The target is a trigger factor C-terminal domain-containing protein from a marine sediment metagenome.

Target sequence: MTLIVNGEKIEDSIIQQEAERLRPSYEQAFKDMDPKEREAQLLDWSRENVIERVLINQEAKKNDDPIPEAPRARPESSCESSAH

Starting nanobody, numbered sequentially along the chain: QVQLVESGGGLVQAGDSLRLSCAASGRIFIVRFMGWFRQAPGKERERVASIFPSSGSTDYADSVKGRFTISRDNAKRTLYLQMNTLKPEDTAVYYCAAIDQDIDTYWGQGTQVTVSS

Folding the sequences together gives this model.
């Protein structure tokens, strides 16, 4: 399923790329965890990282101030384009 | 930068309870993992309890299951370890640790827990 962050589409390949970037350090840190649970949490970890990176990059391109309590991305009802 | 500070340690008798606190201060960052570790004299540091904030999943060392409880407050800047039914073998320096989104690990300075019989 495609994730959309403020109108910006996130390809699954980007999430997988982040997971592979983290995997060596992640699996060393959590070597004793159940493998299925470990993989699921790595994917969650990677998804959250990508969402945050996209949000930060979007903010850096705008003058608008974000809500201070770091809200997660919100699905847009009609989200084909974002304002620049 | 990020600083973790433990508190709540001390000298207690077997059977007593203690609550450890770990306060995070400094730069805001996304915490993906937090945990309590301990090191007794002459032993390697071991994980005691851990939590993944995103899933809420917790895990405990077998030696403390049913006696210790890890938790975070609503502000999510303080981690707790409730230690009940303490035993002399729980004597150790207890460390708080946090791991951020890029697997950078932060450690506190530790707080001594001593359980006398």
């Amino acid at each position: 399923m495609t994730l959309i962050v403020n109108g910006e589409k996130i390809e699954d390949s980007i999430i997988q790329q982040e997971a592979e970037r983290l995997r060596p350090s992640y699996e060393q840190a959590f070597k004793d965890m159940d493998p299925k649970e470990r993989e699921a949490q790595l994917l969650d970890w990677s998804r959250e990282n990508v969402i945050e990176r996209v949000l930060i990059n979007q903010e850096a391109k705008k003058n608008d101030d974000p809500i201070p309590e770091a809200p997660r991305a919100r699905p847009e009802s009609s989200c084909e384009s974002s304002a620049h | 930068q990020v600083q973790l500070v433990e508190s709540g340690g001390g000298l207690v008798q077997a059977g007593d309870s203690l609550r450890l606190s770990c306060a995070a201060s400094g730069r805001i960052f996304i915490v993906r993992f937090m945990g309590w570790f301990r090191q007794a004299p002459g032993k390697e540091r071991e994980r005691v309890a851990s939590i993944f904030p995103s899933s809420g999943s917790t895990d405990y060392a077998d030696s403390v299951k049913g006696r210790f409880t890890i938790s975070r407050d609503n502000a999510k800047r303080t981690l707790y370890l409730q230690m009940n039914t303490l035993k002399p073998e729980d004597t150790a320096v207890y460390y708080c640790a946090a791991i951020d989104q890029d697997i950078d690990t932060y450690w506190g300075q530790g707080t001594q827990v001593t359980v006398s019989s």

Every structure and binding effect described here comes from a prediction model, so each is at best a reasonable guess and none is a measurement.

## Mutant 1: I103Y

The replacement I103Y, in CDR3, is predicted to impair binding severely. The binder's Ile103 rests against the target's Leu22, Ser25, Tyr26 and Trp45, a largely nonpolar patch on its helices. With tyrosine, the model cannot place the binder reliably, perhaps because the ring is too bulky. The starting design remains the current lead.

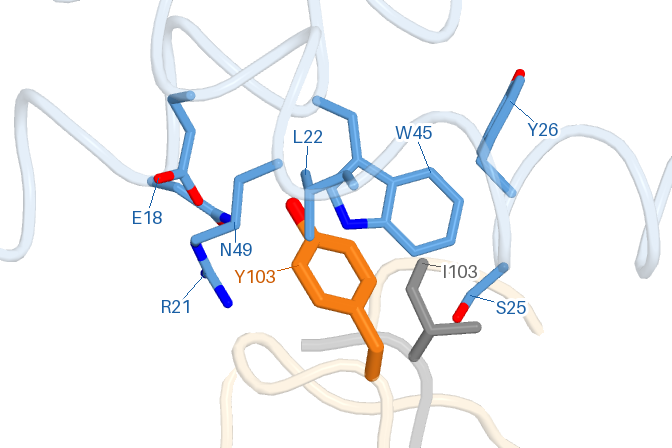
I103Y overlaid on the earlier pose near target Leu22, Ser25, Tyr26 and Trp45, with the old side chain gray, the new one orange and target residues blue. The close-ups each come from a single predicted structure, whose polar contacts are dashed; the text goes by what most predictions agree on, which may be fewer bonds.

## Mutant 2: R32E

R32E, in CDR1, ranks far worse and is dropped. The binder's Arg32 lies against target Trp45 and Glu48, hydrogen bonding to the Glu48 backbone and to Asn49. The mutant has no dependable pose. A likely reason is that glutamate brings negative charge to an already acidic surface.

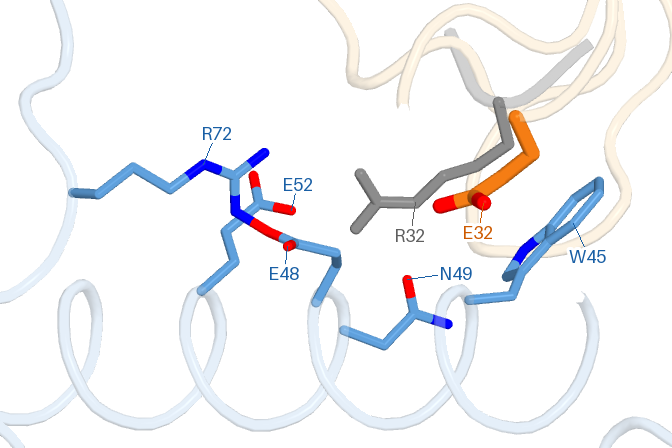
R32E overlaid on the earlier pose, with target Trp45, Glu48, Asn49 and Glu52.

## Mutant 3: I103N

With I103N, the nanobody is expected to be a weaker binder, and the current lead stands. Isoleucine's contacts with target Leu22, Ser25, Tyr26 and Trp45 give way to an uncertain pose. Asparagine is similar in size but polar, which suggests that this patch needs hydrophobic character as well as fit.

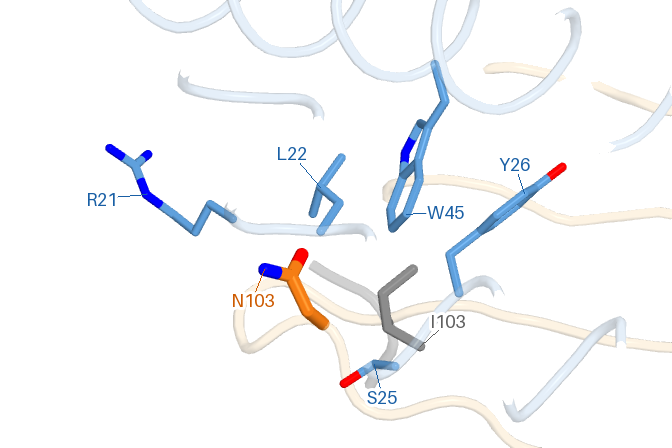
I103N beside target Leu22, Ser25, Tyr26 and Trp45.

## Mutant 4: F52Y

F52Y, in CDR2, is predicted to improve binding greatly and becomes the current lead. The binder's Phe52 touches target Phe30, Met33, Gln41 and Trp45, and tyrosine keeps all but Met33. The pose shifts, taking binder Arg32 off target Glu48 and binder Phe33 off target Phe30. The added hydroxyl has no evident partner in this pose, so the contacts leave the gain unexplained.

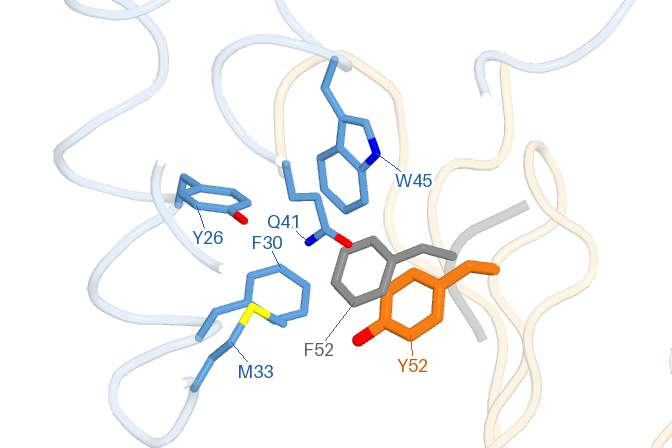
F52Y among target Phe30, Met33, Gln41 and Trp45.

## Mutant 5: T105I

T105I is expected to help and is carried forward. The binder's Thr105, in CDR3, has no consistent contact with the target, while isoleucine just grazes target Ala29. So light a touch explains little, and the accompanying shift in pose may matter more.

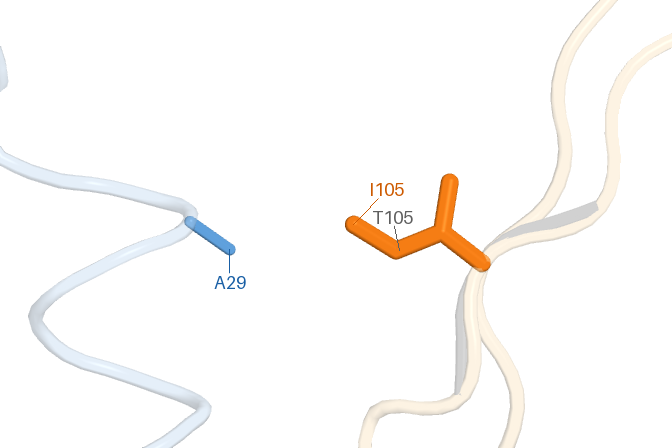
T105I near target Ala29, with the old binder overlaid on the new pose.

## Mutant 6: I30T+P53L+I103V

I30T+P53L+I103V ranks better and takes over as the current lead. Binder position 30 gives up its contact with target Glu52, and position 53 makes no lasting contact before or after. The smaller Val103 still reaches target Leu22, Ser25, Tyr26 and Trp45.

The pose moves again: binder Phe33 gains contact with target Trp45, and binder Tyr52 now meets target Asp44 and hydrogen bonds to it. This seating may explain the gain, but no single replacement can take the credit.

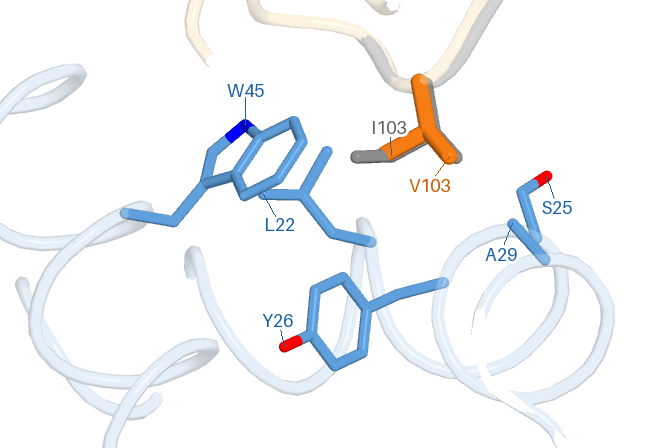
I103V against target Leu22, Ser25, Tyr26 and Trp45.

## Mutant 7: Y52I

By the model, Y52I is much less likely to bind, so tyrosine stays. In the current lead, Tyr52 lies against target Gln41, Asp44 and Trp45, with hydrogen bonds to Asp44 and the Trp45 backbone. Isoleucine retains only the Gln41 contact. Hydrophobicity alone seems insufficient without the ring's reach and its polar tip.

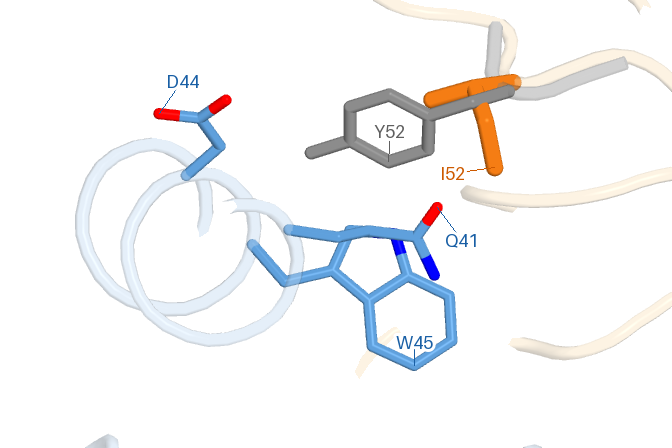
Y52I beside target Gln41, Asp44 and Trp45.

## Mutant 8: S54R

S54R leaves predicted binding about the same and is not adopted. The binder's Ser54, in CDR2, hydrogen bonds to target Asp44, whereas arginine lies along Asp44 and Glu48 and forms salt bridges with them. Complementary charges need not bring a net gain, possibly because shedding water and ordering a long side chain offset the attraction.

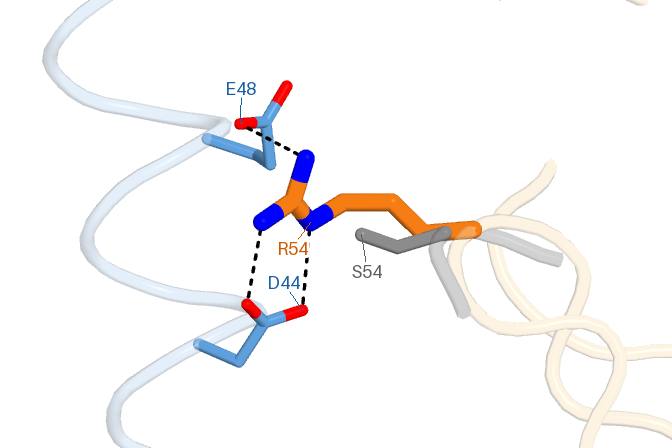
S54R with target Asp44 and Glu48.

## Mutant 9: Y52T

Y52T is expected to hurt badly and is set aside. Threonine only brushes target Gln41 and Trp45, and tyrosine's hydrogen bonds disappear. Binder Ser54 gains contact with target Glu48 but loses its bond to Asp44, and the backbone of binder Gln101 loses its bond to Trp45. A hydroxyl on so short a side chain apparently cannot stand in for tyrosine.

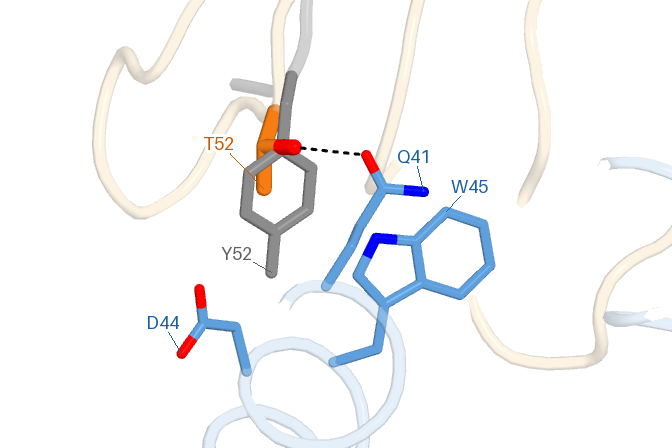
Y52T near target Gln41, Asp44 and Trp45.

## Mutant 10: F33L+Y52R+D100Y

F33L+Y52R+D100Y ranks far below the current lead, which is retained. Binder Leu33 preserves phenylalanine's contacts with target Phe30 and Trp45, and position 100 still only skims Trp45. Arg52 touches Trp45 and pairs with target Glu48, but lacks tyrosine's hydrogen bonds.

Elsewhere, binder Arg32 also pairs with Glu48, and binder Arg47 meets target Phe30 and Met33. However, binder Ser54 loses its bond to Asp44 and Val103 leaves Trp45. Removing Tyr52 is a plausible cause, given the single replacements there, though the other changes may contribute.

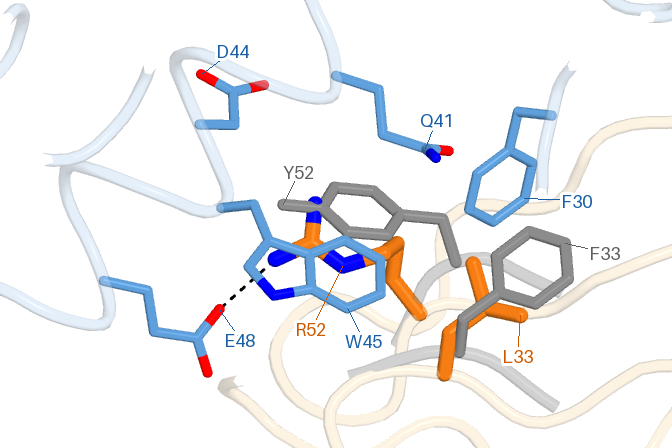
Y52R and F33L with target Phe30, Asp44, Trp45 and Glu48.

## Mutant 11: R32M

R32M is predicted to impair binding sharply and is not kept. In the current lead, Arg32 rests on target Trp45, hydrogen bonds to Asn49 and forms a salt bridge with Glu52. Methionine touches Trp45 and Glu48 but offers neither polar interaction. Binder Ser54 also loses its bond to target Asp44, and binder Asp59 approaches the like-charged target Glu37. Arginine's charged head therefore seems to matter, beyond its long nonpolar stem.

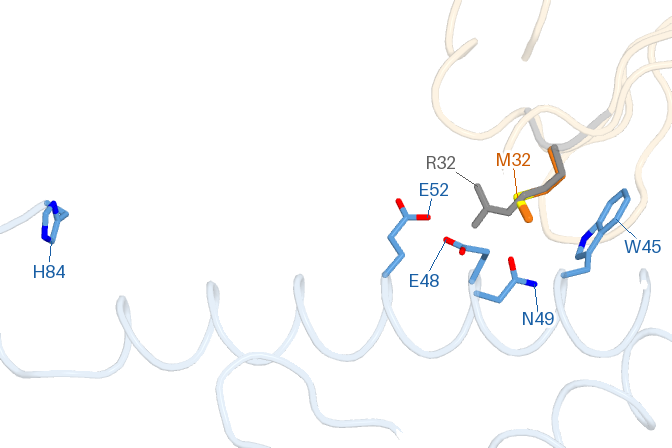
R32M beside target Trp45, Glu48, Asn49 and Glu52.

## Mutant 12: R32Y+F33M+V103R

R32Y+F33M+V103R is expected to be a much weaker binder, and the current lead is unchanged. The model finds no trustworthy arrangement for the complex. The mutant removes the charge that pairs with target Glu52, takes a ring away from target Phe30 and Trp45, and puts a charge where valine meets target Leu22 and Tyr26. Any of these could be costly.

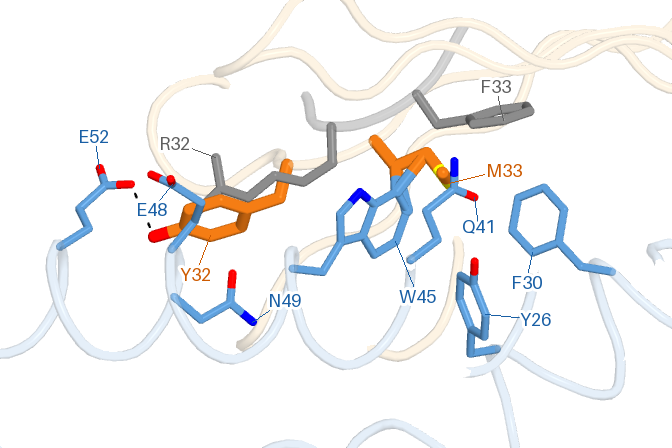
R32Y and F33M with target Phe30, Trp45, Asn49 and Glu52.

## Mutant 13: R32K+F33I+D100I

The model rates R32K+F33I+D100I far less likely to bind, and it is discarded. Binder Lys32 stays on target Trp45 and forms salt bridges with Glu48 and Glu52, but lacks arginine's bond to Asn49. Ile33 still meets target Phe30 and Trp45, while position 100 remains marginal.

In the binder's framework, Glu44 pairs with target Lys31, and Arg47 pairs with target Asp32 and touches Phe30. Meanwhile, binder Tyr52 and Ser54 lose their hydrogen bonds to target Asp44. The new charge pairs seem not to compensate, although the replacements cannot be judged separately.

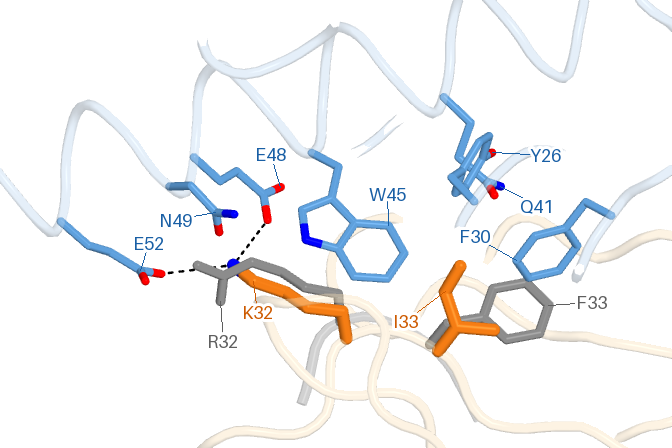
R32K and F33I with target Phe30, Trp45, Glu48, Asn49 and Glu52.

## Mutant 14: Q101R

Q101R ranks about level with the current lead and is not taken up. The binder's Gln101, in CDR3, hydrogen bonds through its backbone to target Trp45 and Asn49. Arginine preserves these bonds and adds contact and a salt bridge with target Glu52. The backbone probably does the useful work here, which would explain the tolerance for a new side chain.

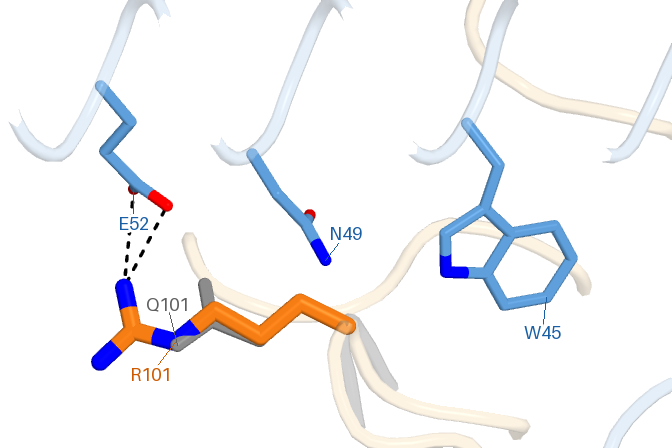
Q101R beside target Trp45, Asn49 and Glu52.

## Mutant 15: I99D

I99D is expected to hurt binding greatly, so isoleucine stays. The binder's Ile99, in CDR3, sits against the rings of target Phe30 and Trp45. With aspartate, the model settles on no reliable pose. Burying a carboxylate against aromatic rings would strip away its water without supplying a partner, a likely source of the penalty.

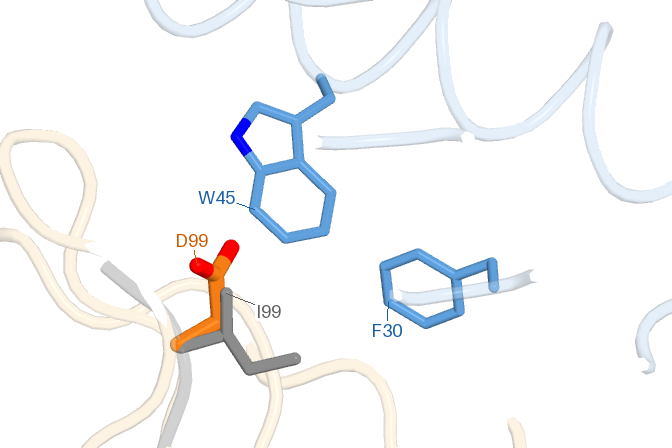
I99D overlaid on the earlier pose, with target Phe30 and Trp45.

## Mutant 16: F33W+D100T+V103T

F33W+D100T+V103T ranks much worse and is left behind. Its pose is too uncertain for new contacts to be read. Tryptophan may crowd the space that binder Phe33 fills against target Phe30 and Trp45, and threonine adds polarity where Val103 meets target Leu22 and Tyr26. Binder Asp100 has little contact to lose, but none of these effects is isolated.

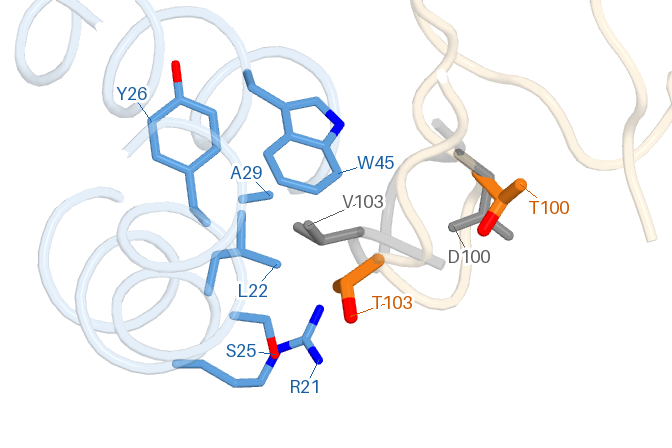
V103T and D100T with target Leu22, Ser25, Tyr26 and Trp45.

## Mutant 17: S54Y+I99V+V103M

S54Y+I99V+V103M is predicted to impair binding heavily, and the current lead holds. Binder Tyr54 trades serine's bond to target Asp44 for contact with Trp45 and Glu48. Val99 keeps Trp45 but loses target Phe30, while Met103 touches the same residues as valine.

The backbone of binder Gln101 also loses its bond to Trp45. Binder Arg47 pairs with target Asp32, and binder Asp59 meets target Met33 while nearing the like-charged Glu37. Several small disruptions may be adding up.

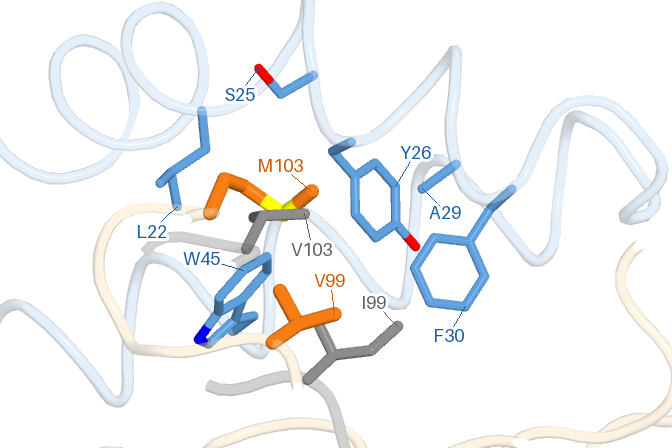
V103M and I99V with target Leu22, Tyr26, Phe30 and Trp45.

## What the target wants from a binder

The best design overall is mutant 6, which carries I30T+F52Y+P53L+I103V+T105I. It ranks far better than the starting nanobody, and its predicted interface is confident.

Final sequence: QVQLVESGGGLVQAGDSLRLSCAASGRIFTVRFMGWFRQAPGKERERVASIYLSSGSTDYADSVKGRFTISRDNAKRTLYLQMNTLKPEDTAVYYCAAIDQDVDIYWGQGTQVTVSS

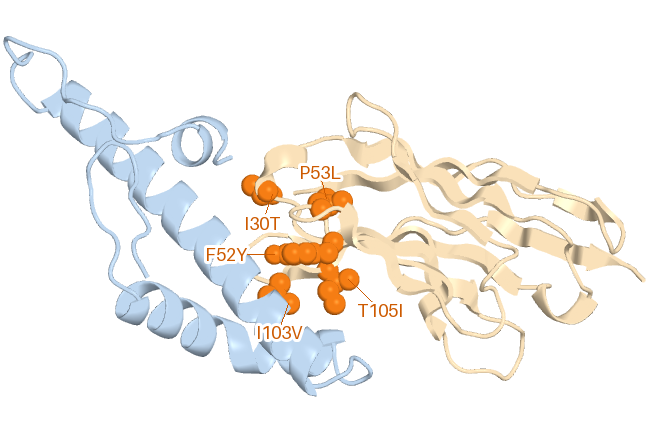
The final complex, with the target pale blue, the binder pale orange and side chains that differ from the start as orange spheres.

The predictions favor a binder that surrounds target Trp45 with all three CDR loops. Binder Phe33 and Ile99 supply hydrophobic cover for Trp45 and target Phe30, although position 33 is only varied alongside other replacements. Position 103 appears to need a compact nonpolar side chain, valine or isoleucine, against target Leu22, Ser25, Tyr26 and Trp45.

Around this core, the model prefers tyrosine at binder position 52, combining a ring with hydrogen bonds to target Asp44 and the Trp45 backbone, and arginine at 32, reaching target Asn49 and Glu52. The binder's Ser54 bonds to Asp44, its Gln101 backbone bonds to Trp45 and Asn49, and its Asp102, never varied, pairs with target Arg21. Isoleucine is favored over threonine at 105 despite little contact.

The predictions argue against a negative charge at binder position 32 or 99, losing the arginine at 32, shortening Tyr52, and a bulky ring or polar amide at 103. Extra salt bridges from 54 or 101 are tolerated but bring no predicted gain.